Design review of an antibody Fv against an Anaerotruncus ferredoxin domain protein

The target is a (2Fe-2S) ferredoxin domain-containing protein from Anaerotruncus. The site combines strands, a neighbouring helix and short loops.

Target sequence: MKVLICIGSACHVNGSYRVRERFAELVRQNHLEDRVQLGSSICLGHCDQGVSIQVDGRLITGVTPENAESVFENHILKEAG

Starting Fv: VH: DVQLQESGPSLVKPSQTLSLTCSVTGDSITRNYWSWIRKFPGNRLEYMGYVSYNGGTEYNPSLKSRISITRDTSKNQYYLDLNSVTTEDTATYYCANGDLQYWGQGTLVTVSA VL: DIVLTQSPATLSVTPGNSVSLSCRASQSIFSDLHWYQQKSHESPRLLIKFANERLSGIPSRFSGSGSGTDFTLSINSVETEDFGMYFCQQSDEIIFTFGGGTKLEIK

The two are predicted to dock like this:
Amino acid sequence: MKVLICIGSACHVNGSYRVRERFAELVRQNHLEDRVQLGSSICLGHCDQGVSIQVDGRLITGVTPENAESVFENHILKEAG
Amino acid sequence: DVQLQESGPSLVKPSQTLSLTCSVTGDSITRNYWSWIRKFPGNRLEYMGYVSYNGGTEYNPSLKSRISITRDTSKNQYYLDLNSVTTEDTATYYCANGDLQYWGQGTLVTVSA
Amino acid sequence: DIVLTQSPATLSVTPGNSVSLSCRASQSIFSDLHWYQQKSHESPRLLIKFANERLSGIPSRFSGSGSGTDFTLSINSVETEDFGMYFCQQSDEIIFTFGGGTKLEIK
């Protein structure tokens, strides 16, 4: 499973590096290092309402540091687990 | 199929402004990030900065006081201005898209008296 | 600044043999490492993105591996067209940085 987090300037002001850090922590806590590949992309689009991410190419928008755990549980943990 | 092409002078005198144009075809510059990269003699590559789809910019701190990247969406072009050049700015200059997949052919700019 | 250290600086190989090129990052960059080939008088050509994803049209003899800080580009059965410079580049942080390159040359 490949999870890309947008790090372009628009996503940066919405906390993209904090979202990435939180996802890295959750991957470790759930022992998913062998099944989830985290990465970053400069342009995923749709950063005006939060951080954009892709999970195996599927776009998810509106991610924030505050909802990152819920997004991870619903879109990453369920599919990886 | 995205294509990029650099244009501008090949020789610039010290203390002048180096100005280059990148012409983009096959995509709108309002949809991606657009970068400038340079390659020095000796094969060292340096990322210079970008202009984003909404006009925002990010510059390499080593160049921040001298660099400007702008765009003209009606011409589908973006530009590099590098002020106060020295011989150390002699390099091949490339334009590229945001993820550095599509590159122009490069243009050698020599800074010499 | 994320420093990328490539080794060796020069690699001499007889066509038909296999080689591995190393790129080491000064801090973890997850899988945000990309490999480029640049031949004389050409622009860089992206070969591998995100450590191991070969781009369409890149020969299968090229493969990438690694994560975190240690990354490898492998070329199985080198062909004469493969000689040139190889660069790694990180996208973990803006501003992007490049490795110093490995020159692949005929022995």
């Amino acid at each position: 499973m490949k999870v890309l987090i947008c790090i372009g300037s628009a996503c940066h002001v919405n906390g993209s590096y904090r979202v990435r850090e939180r996802f890295a922590e959750l991957v470790r806590q759930n022992h998913l290092e062998d099944r989830v590949q985290l990465g970053s992309s400069i342009c995923l689009g749709h950063c005006d309402q939060g951080v954009s991410i892709q999970v195996d190419g599927r776009l998810i928008t509106g991610v924030t540091p505050e909802n990152a755990e819920s997004v991870f549980e619903n879109h990453i943990l369920k599919e990886a687990g | 199929d995205v294509q990029l092409q650099e244009s501008g002078p090949s020789l610039v005198k010290p203390s002048q402004t180096l100005s280059l144009t990148c012409s983009v075809t096959g995509d709108s510059i309002t949809r991606n990030y657009w970068s400038w990269i340079r390659k020095f003699p000796g094969n060292r590559l340096e990322y210079m900065g970008y202009v984003s789809y909404n006009g925002g910019t990010e510059y390499n701190p080593s160049l921040k006081s001298r660099i400007s990247i702008t765009r003209d969406t009606s011409k589908n072009q973006y530009y590099l201005d590098l002020n106060s050049v020295t011989t150390e700015d002699t390099a091949t200059y490339y334009c590229a898209n945001g993820d550095l997949q599509y590159w122009g052919q490069g243009t050698l700019v020599t800074v010499s008296a | 600044d994320i420093v990328l250290t490539q080794s060796p600086a020069t690699l001499s190989v007889t066509p038909g043999n296999s080689v591995s090129l190393s790129c080491r990052a000064s801090q973890s960059i997850f899988s945000d490492l990309h490999w480029y080939q640049q031949k004389s008088h050409e622009s860089p050509r992206l070969l591998i993105k995100f450590a191991n994803e070969r781009l369409s049209g890149i020969p299968s003899r090229f493969s990438g591996s690694g994560s975190g800080t240690d990354f490898t580009l492998s070329i199985n059965s080198v062909e004469t067209e493969d000689f040139g410079m190889y660069f790694c580049q990180q996208s973990d942080e803006i501003i992007f940085t490049f490795g110093g390159g490995t020159k692949l040359e005929i022995k």

Binder residues carry the prefix H: or L: for the heavy or light chain, and target residues have no prefix. Numbering is sequential along each chain and follows no antibody scheme. All structures and outcomes here are computed predictions, untested by experiment.

The middle of the site is the strand from Gln37 to Ile42. In the starting design, L:Ser31 hydrogen bonds to Gln37, while L:Asp32 lies against Gly39 and bonds to the backbone and side chain of Ser40. H:Tyr33, H:Tyr50, L:Ile94 and L:Phe96 gather around Ile42. On the flanks, L:Glu53 forms a salt bridge with Lys2, as does L:Asp92 with Arg20. Each variant is compared with the current lead, initially this design.

Variant 1, L:D32H, makes the modelled interaction much weaker. With the aspartate that bonds to Ser40 gone from CDR-L1, the Fv has no reliable placement on the target. The larger, mostly neutral histidine probably cannot reproduce the carboxylate's close fit against the strand.

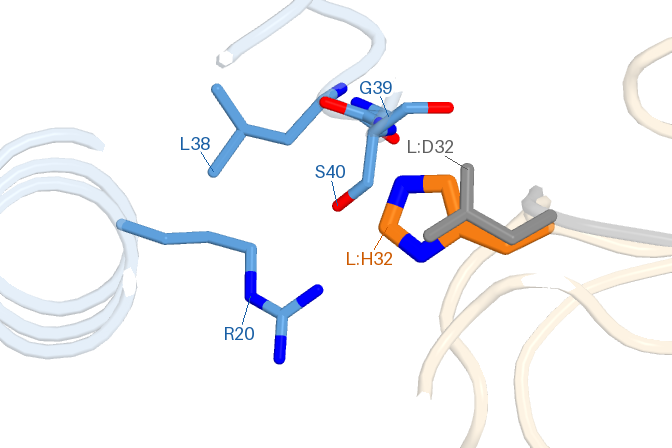
L:D32H overlaid on the earlier pose near Arg20, Leu38, Gly39 and Ser40, with the old side chain gray, the new one orange and target residues blue. Dashes in these pictures mark polar contacts in a single prediction; the text counts only contacts that most of the models share.

Variant 2, L:D32L + L:S91Q, is predicted to be strongly deleterious. Leucine's side chain cannot hydrogen bond to Ser40, and glutamine adds length where the CDR-L3 serine only grazes Ile7 and Ser40. No dependable pose emerges. Losing the aspartate could be explanation enough, which leaves the glutamine's effect unknown.

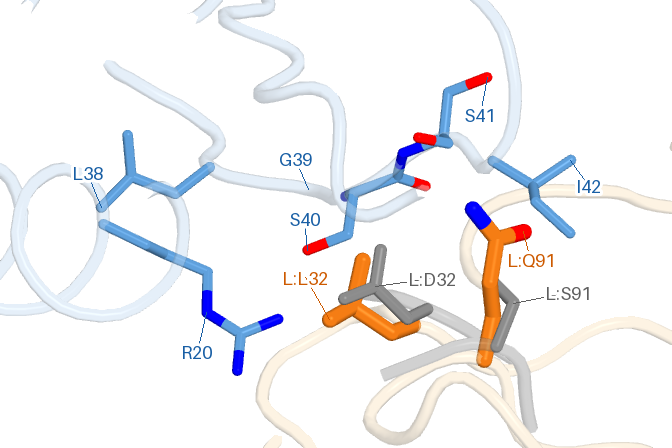
L:D32L + L:S91Q overlaid on the earlier pose, beside Arg20 and Leu38 through Ile42.

With variant 3, H:S52K + L:E53S + L:D92L, the modelled interaction gets far weaker. The changes remove the acidic partners of Lys2 and Arg20 and put a lysine near Ser9, and the binding geometry becomes uncertain. Poorer charge matching is a plausible cause, although no single change is isolated.

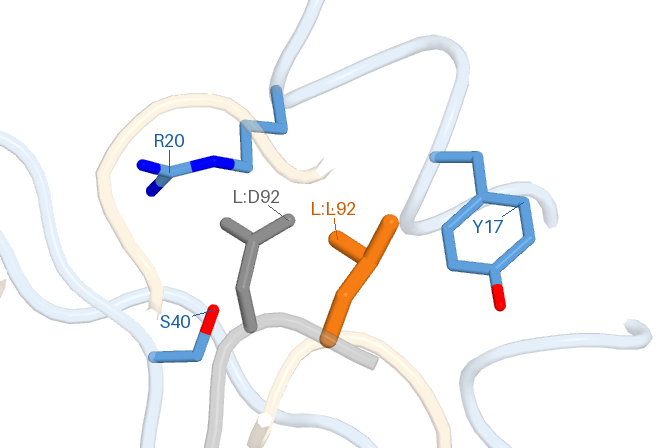
L:D92L with target residues Tyr17, Arg20 and Ser40.

Variant 4 combines H:Y33R + H:S52L + L:D92I and is predicted to be highly deleterious. A flexible cation replaces the ring that covers Gly8, Ile42 and Cys43, leucine adds bulk near Ser9, and isoleucine cannot pair with the charge of Arg20. Without a trustworthy pose, any of these could be responsible.

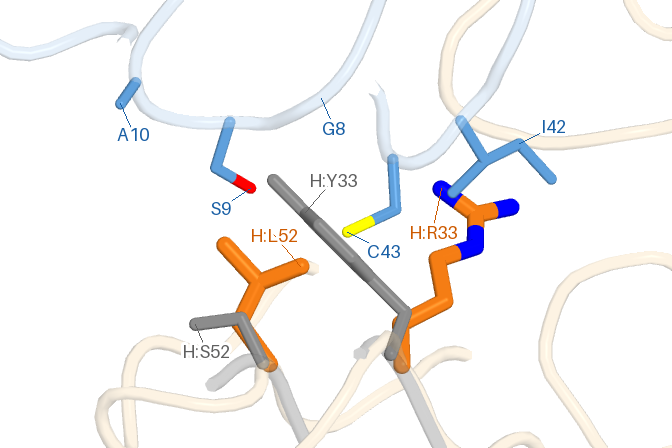
H:Y33R + H:S52L near Gly8, Ser9, Ile42 and Cys43.

In variant 5, H:Y33N + L:F30L + L:S91N, the modelled interaction gets stronger. H:Asn33 in CDR-H1 stays against Ile42 and bonds to the backbone of Cys43, whereas the tyrosine bonds to that of Ser9. L:Leu30 keeps contact with Arg20 and Leu38 but gives up Ala24, and L:Asn91 turns a marginal contact into a hydrogen bond with the Ser40 backbone. In CDR-H2, H:Tyr53 settles against Cys43 and Leu44, and H:Glu58 bonds to the Ser9 backbone as H:Tyr50 loses a bond to Ser9. Short amides appear to suit the accessible backbone here, though the credit belongs to the set. All three changes carry forward in the current lead.

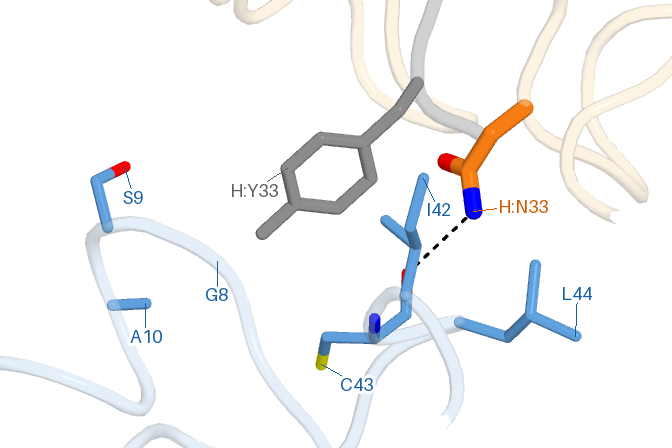
H:Y33N among Gly8, Ser9, Ile42, Cys43 and Leu44.

Variant 6, L:D92N, is predicted to be beneficial. This CDR-L3 residue keeps its backbone hydrogen bond to Arg20, while its side chain exchanges the salt bridge for a neutral hydrogen bond. An amide may cost less to withdraw from water than a carboxylate while still satisfying the arginine. This variant becomes the current lead.

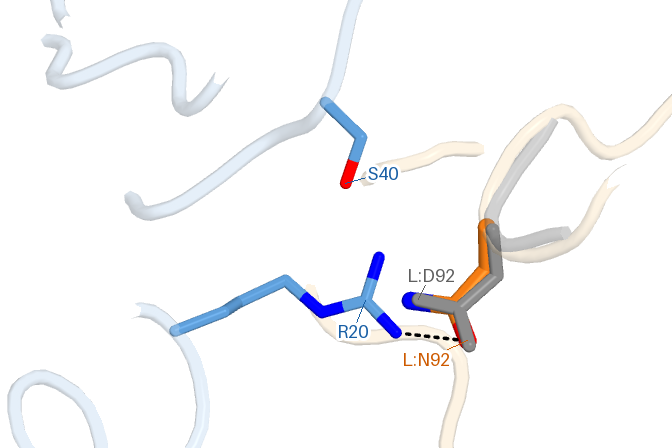
L:D92N beside Arg20 and Ser40.

Variant 7, L:S31T, is predicted to be neutral. Serine in this CDR-L1 position engages Gln37 and the Leu38 backbone, whereas threonine bonds only to the latter. The contact with Gln37 seems dispensable from this position. The current lead keeps serine.

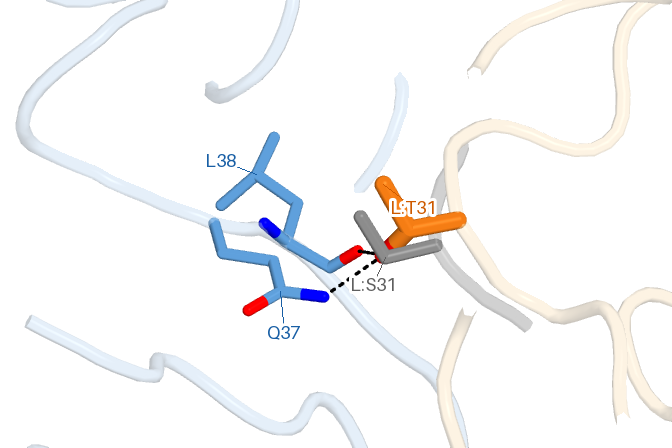
L:S31T next to Gln37 and Leu38.

The changes in variant 8, L:N52S + L:N91S + L:N92G, weaken the modelled interaction. Position L:52 only brushes Gln37 with either residue. L:Ser91 loses the bond to the Ser40 backbone, and L:Gly92 holds Arg20 through its backbone alone. Contacts also lapse between H:Asn33 and Ile42, H:Glu58 and Ser9, and L:Phe50 and Gly39. The missing CDR-L3 amides are the likeliest cause.

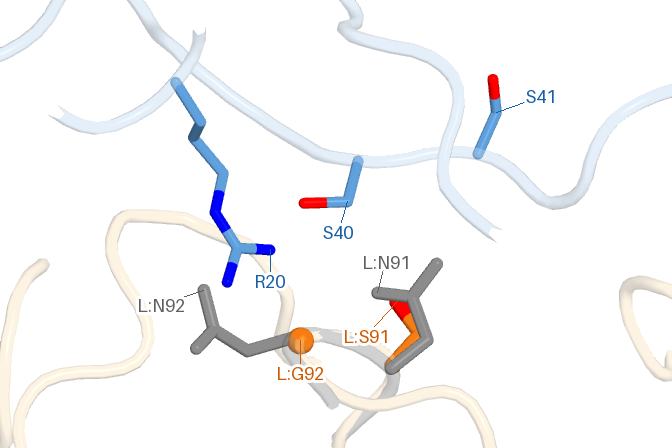
L:N91S + L:N92G with Arg20, Ser40 and Ser41.

Variant 9, H:R31G + H:Y53N + L:D32G, is predicted to be deleterious. H:Arg31 has only a faint contact with Leu44 to lose. H:Tyr53, however, covers Cys43 through Gly45, where asparagine merely skims Gly45, and L:Gly32 gives up the bonds to Ser40. A new contact from H:Glu58 to Gly8 does not compensate. The complex still has a defined pose, suggesting that a gap at L:32 is less disruptive than an ill-fitting side chain.

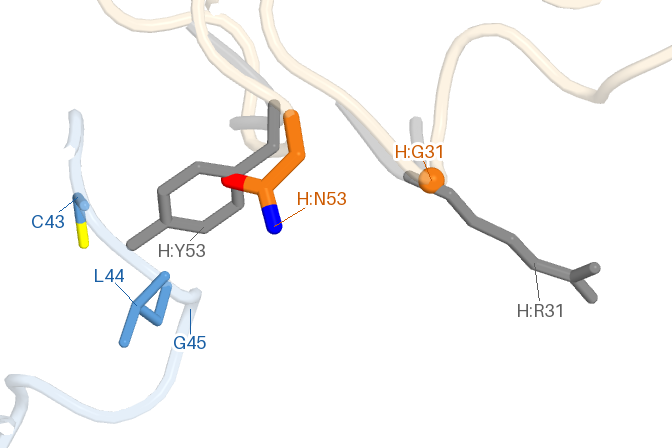
H:R31G + H:Y53N by Cys43, Leu44 and Gly45.

Variant 10, L:F96Y, gives a weaker modelled interaction. The CDR-L3 phenylalanine rests on Ile42, but tyrosine hardly reaches it. H:Tyr53 also loses Cys43, and H:Glu58 loses its bond to the Ser9 backbone. The added hydroxyl probably fits poorly at this nonpolar contact and shifts the neighbouring heavy chain.

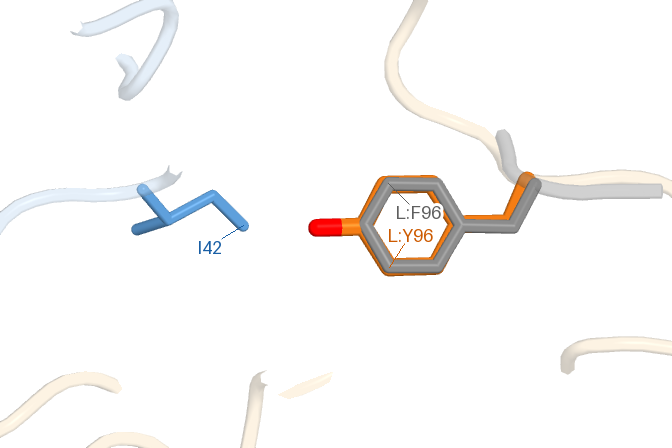
L:F96Y beside Ile42.

For variant 11, H:N33H + L:L30F + L:N91S, the predicted effect is deleterious. Histidine contacts Ile42 and Cys43 but moves the hydrogen bond from the Cys43 backbone to that of Ile42. L:Phe30 trades Leu38 for Ala24, and L:Ser91 drops the bond to Ser40. H:Tyr50 replaces H:Glu58 at the Ser9 backbone, while H:Tyr53 loses Cys43 and L:Phe50 loses Gly39. Variant 8 shares L:N91S and some of these losses, which implicates that change without proving it responsible.

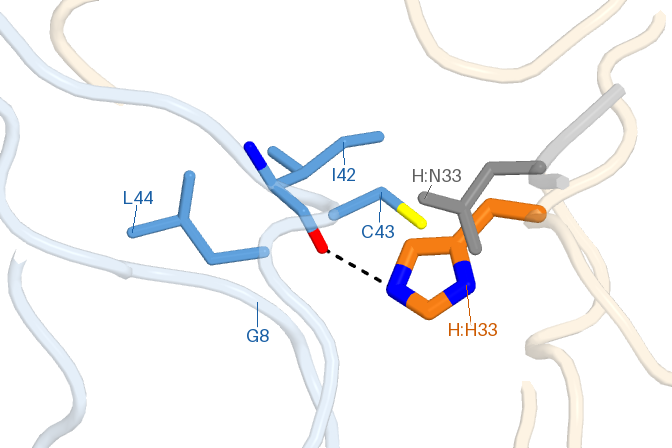
H:N33H among Gly8, Ile42, Cys43 and Leu44.

Variant 12, H:Y50L + L:F50W, strengthens the modelled interaction. In CDR-L2, tryptophan retains the contact with Leu4 and the bond from its own backbone to Gln37. It gives up the phenylalanine's packing against Lys2, Gly39 and Ser40 but gains a hydrogen bond to the Ser40 backbone, presumably through the indole NH. In CDR-H2, leucine makes less contact with Ile42 than tyrosine does. The new bond is the more evident explanation, although neither change is tested alone. Both enter the current lead.

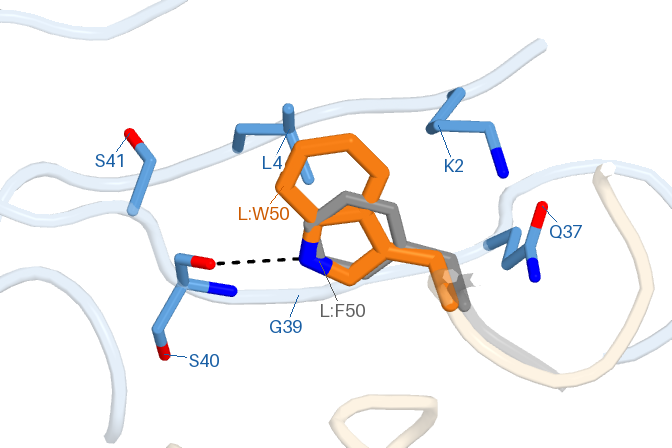
L:F50W with Lys2, Leu4, Gln37, Gly39 and Ser40.

Variant 13, H:N33Y + L:D32M + L:I94Y, is predicted to be severely deleterious. Methionine removes the carboxylate facing Ser40, and large rings replace the amide at Cys43 and the isoleucine against Ile7 and Gly8. The Fv can no longer be placed with confidence. Since the starting design accommodates H:Tyr33, the light chain changes are more suspect.

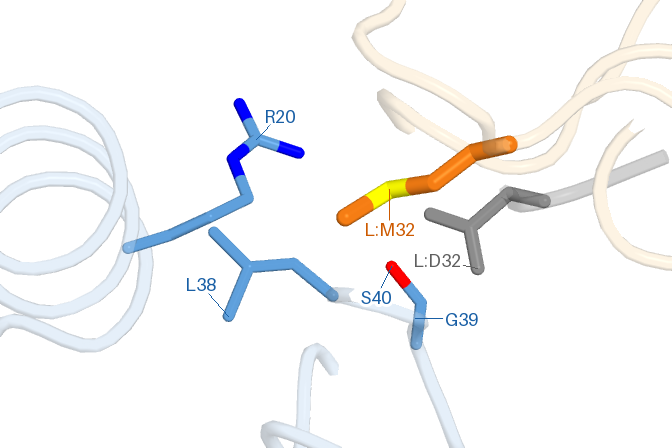
L:D32M near Arg20, Leu38, Gly39 and Ser40.

Variant 14, H:N33T, leaves the modelled interaction essentially unchanged. Threonine still sits against Ile42 but lacks the bond to Cys43. Elsewhere, L:Trp50 gains contact with Lys2 and L:Phe96 loses Ile42. Compact size may therefore matter more at H:33 than that particular bond. Asparagine stays in the current lead.

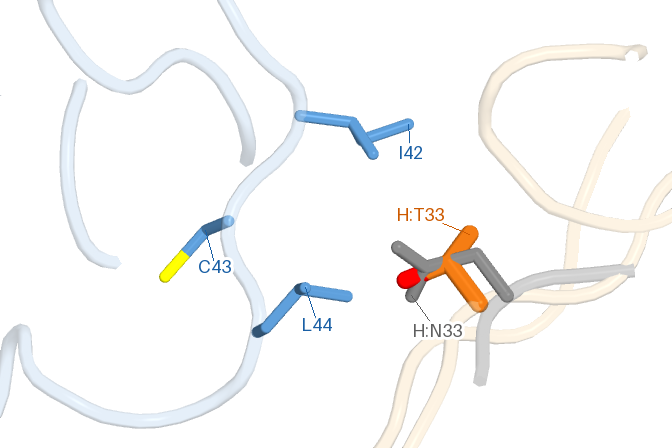
H:N33T alongside Ile42, Cys43 and Leu44.

With variant 15, L:N91S + L:I94G, the modelled interaction becomes much weaker. CDR-L3 loses both the amide that bonds to Ser40 and the side chain that covers Ile7 and Gly8, and no reliable pose remains. Other variants containing L:N91S keep a pose, so glycine probably adds to the damage, through lost packing or a looser loop.

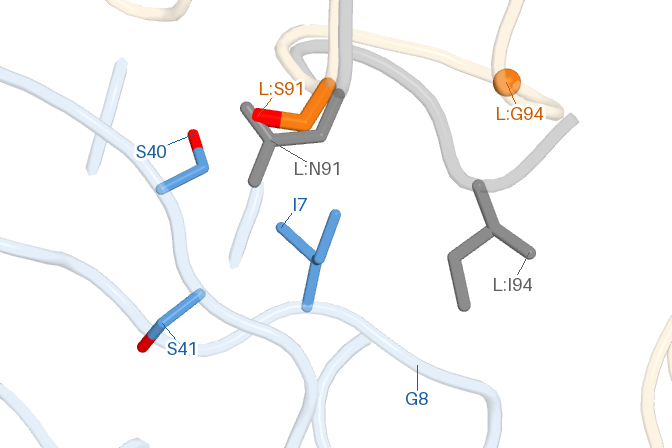
L:N91S + L:I94G overlaid on the earlier pose, with Ile7, Gly8, Ser40 and Ser41.

The best design overall is variant 12, which differs from the start by H:Y33N + H:Y50L + L:F30L + L:F50W + L:S91N + L:D92N. Its interface is modelled with confidence, and its predicted interaction is far stronger than that of the starting design.

Final Fv: VH: DVQLQESGPSLVKPSQTLSLTCSVTGDSITRNNWSWIRKFPGNRLEYMGLVSYNGGTEYNPSLKSRISITRDTSKNQYYLDLNSVTTEDTATYYCANGDLQYWGQGTLVTVSA VL: DIVLTQSPATLSVTPGNSVSLSCRASQSILSDLHWYQQKSHESPRLLIKWANERLSGIPSRFSGSGSGTDFTLSINSVETEDFGMYFCQQNNEIIFTFGGGTKLEIK

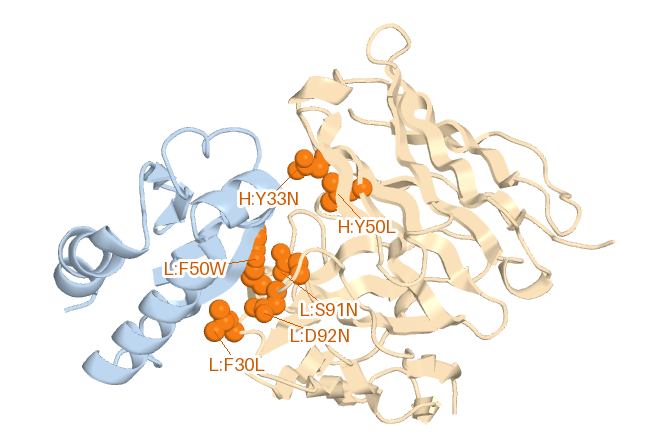
The whole final complex, with the target pale blue, the binder pale orange and side chains that differ from the start as orange spheres.

Above all, the predictions favor a binder that hydrogen bonds to the strand around Ser40, especially its backbone. Aspartate at L:32 has the clearest support, as every variant replacing it fares worse. Asparagine at L:91 and tryptophan at L:50 bond to the same residue, though their support comes from combined changes. At Arg20, a neutral amide at L:92 is preferred to the acid, with L:Leu30 lying alongside.

Around this polar centre, the predictions favor fitted nonpolar contacts: isoleucine at L:94 against Ile7 and Gly8, phenylalanine at L:96 by Ile42, and the ring of H:Tyr53 over Cys43 through Gly45. H:33 accepts a compact asparagine or threonine, and L:31 accepts serine or threonine. The changes to avoid are bulkier replacements at L:32, an added hydroxyl at L:96, and combinations that trim the CDR-L3 side chains or strip the polar partners from Lys2 and Arg20.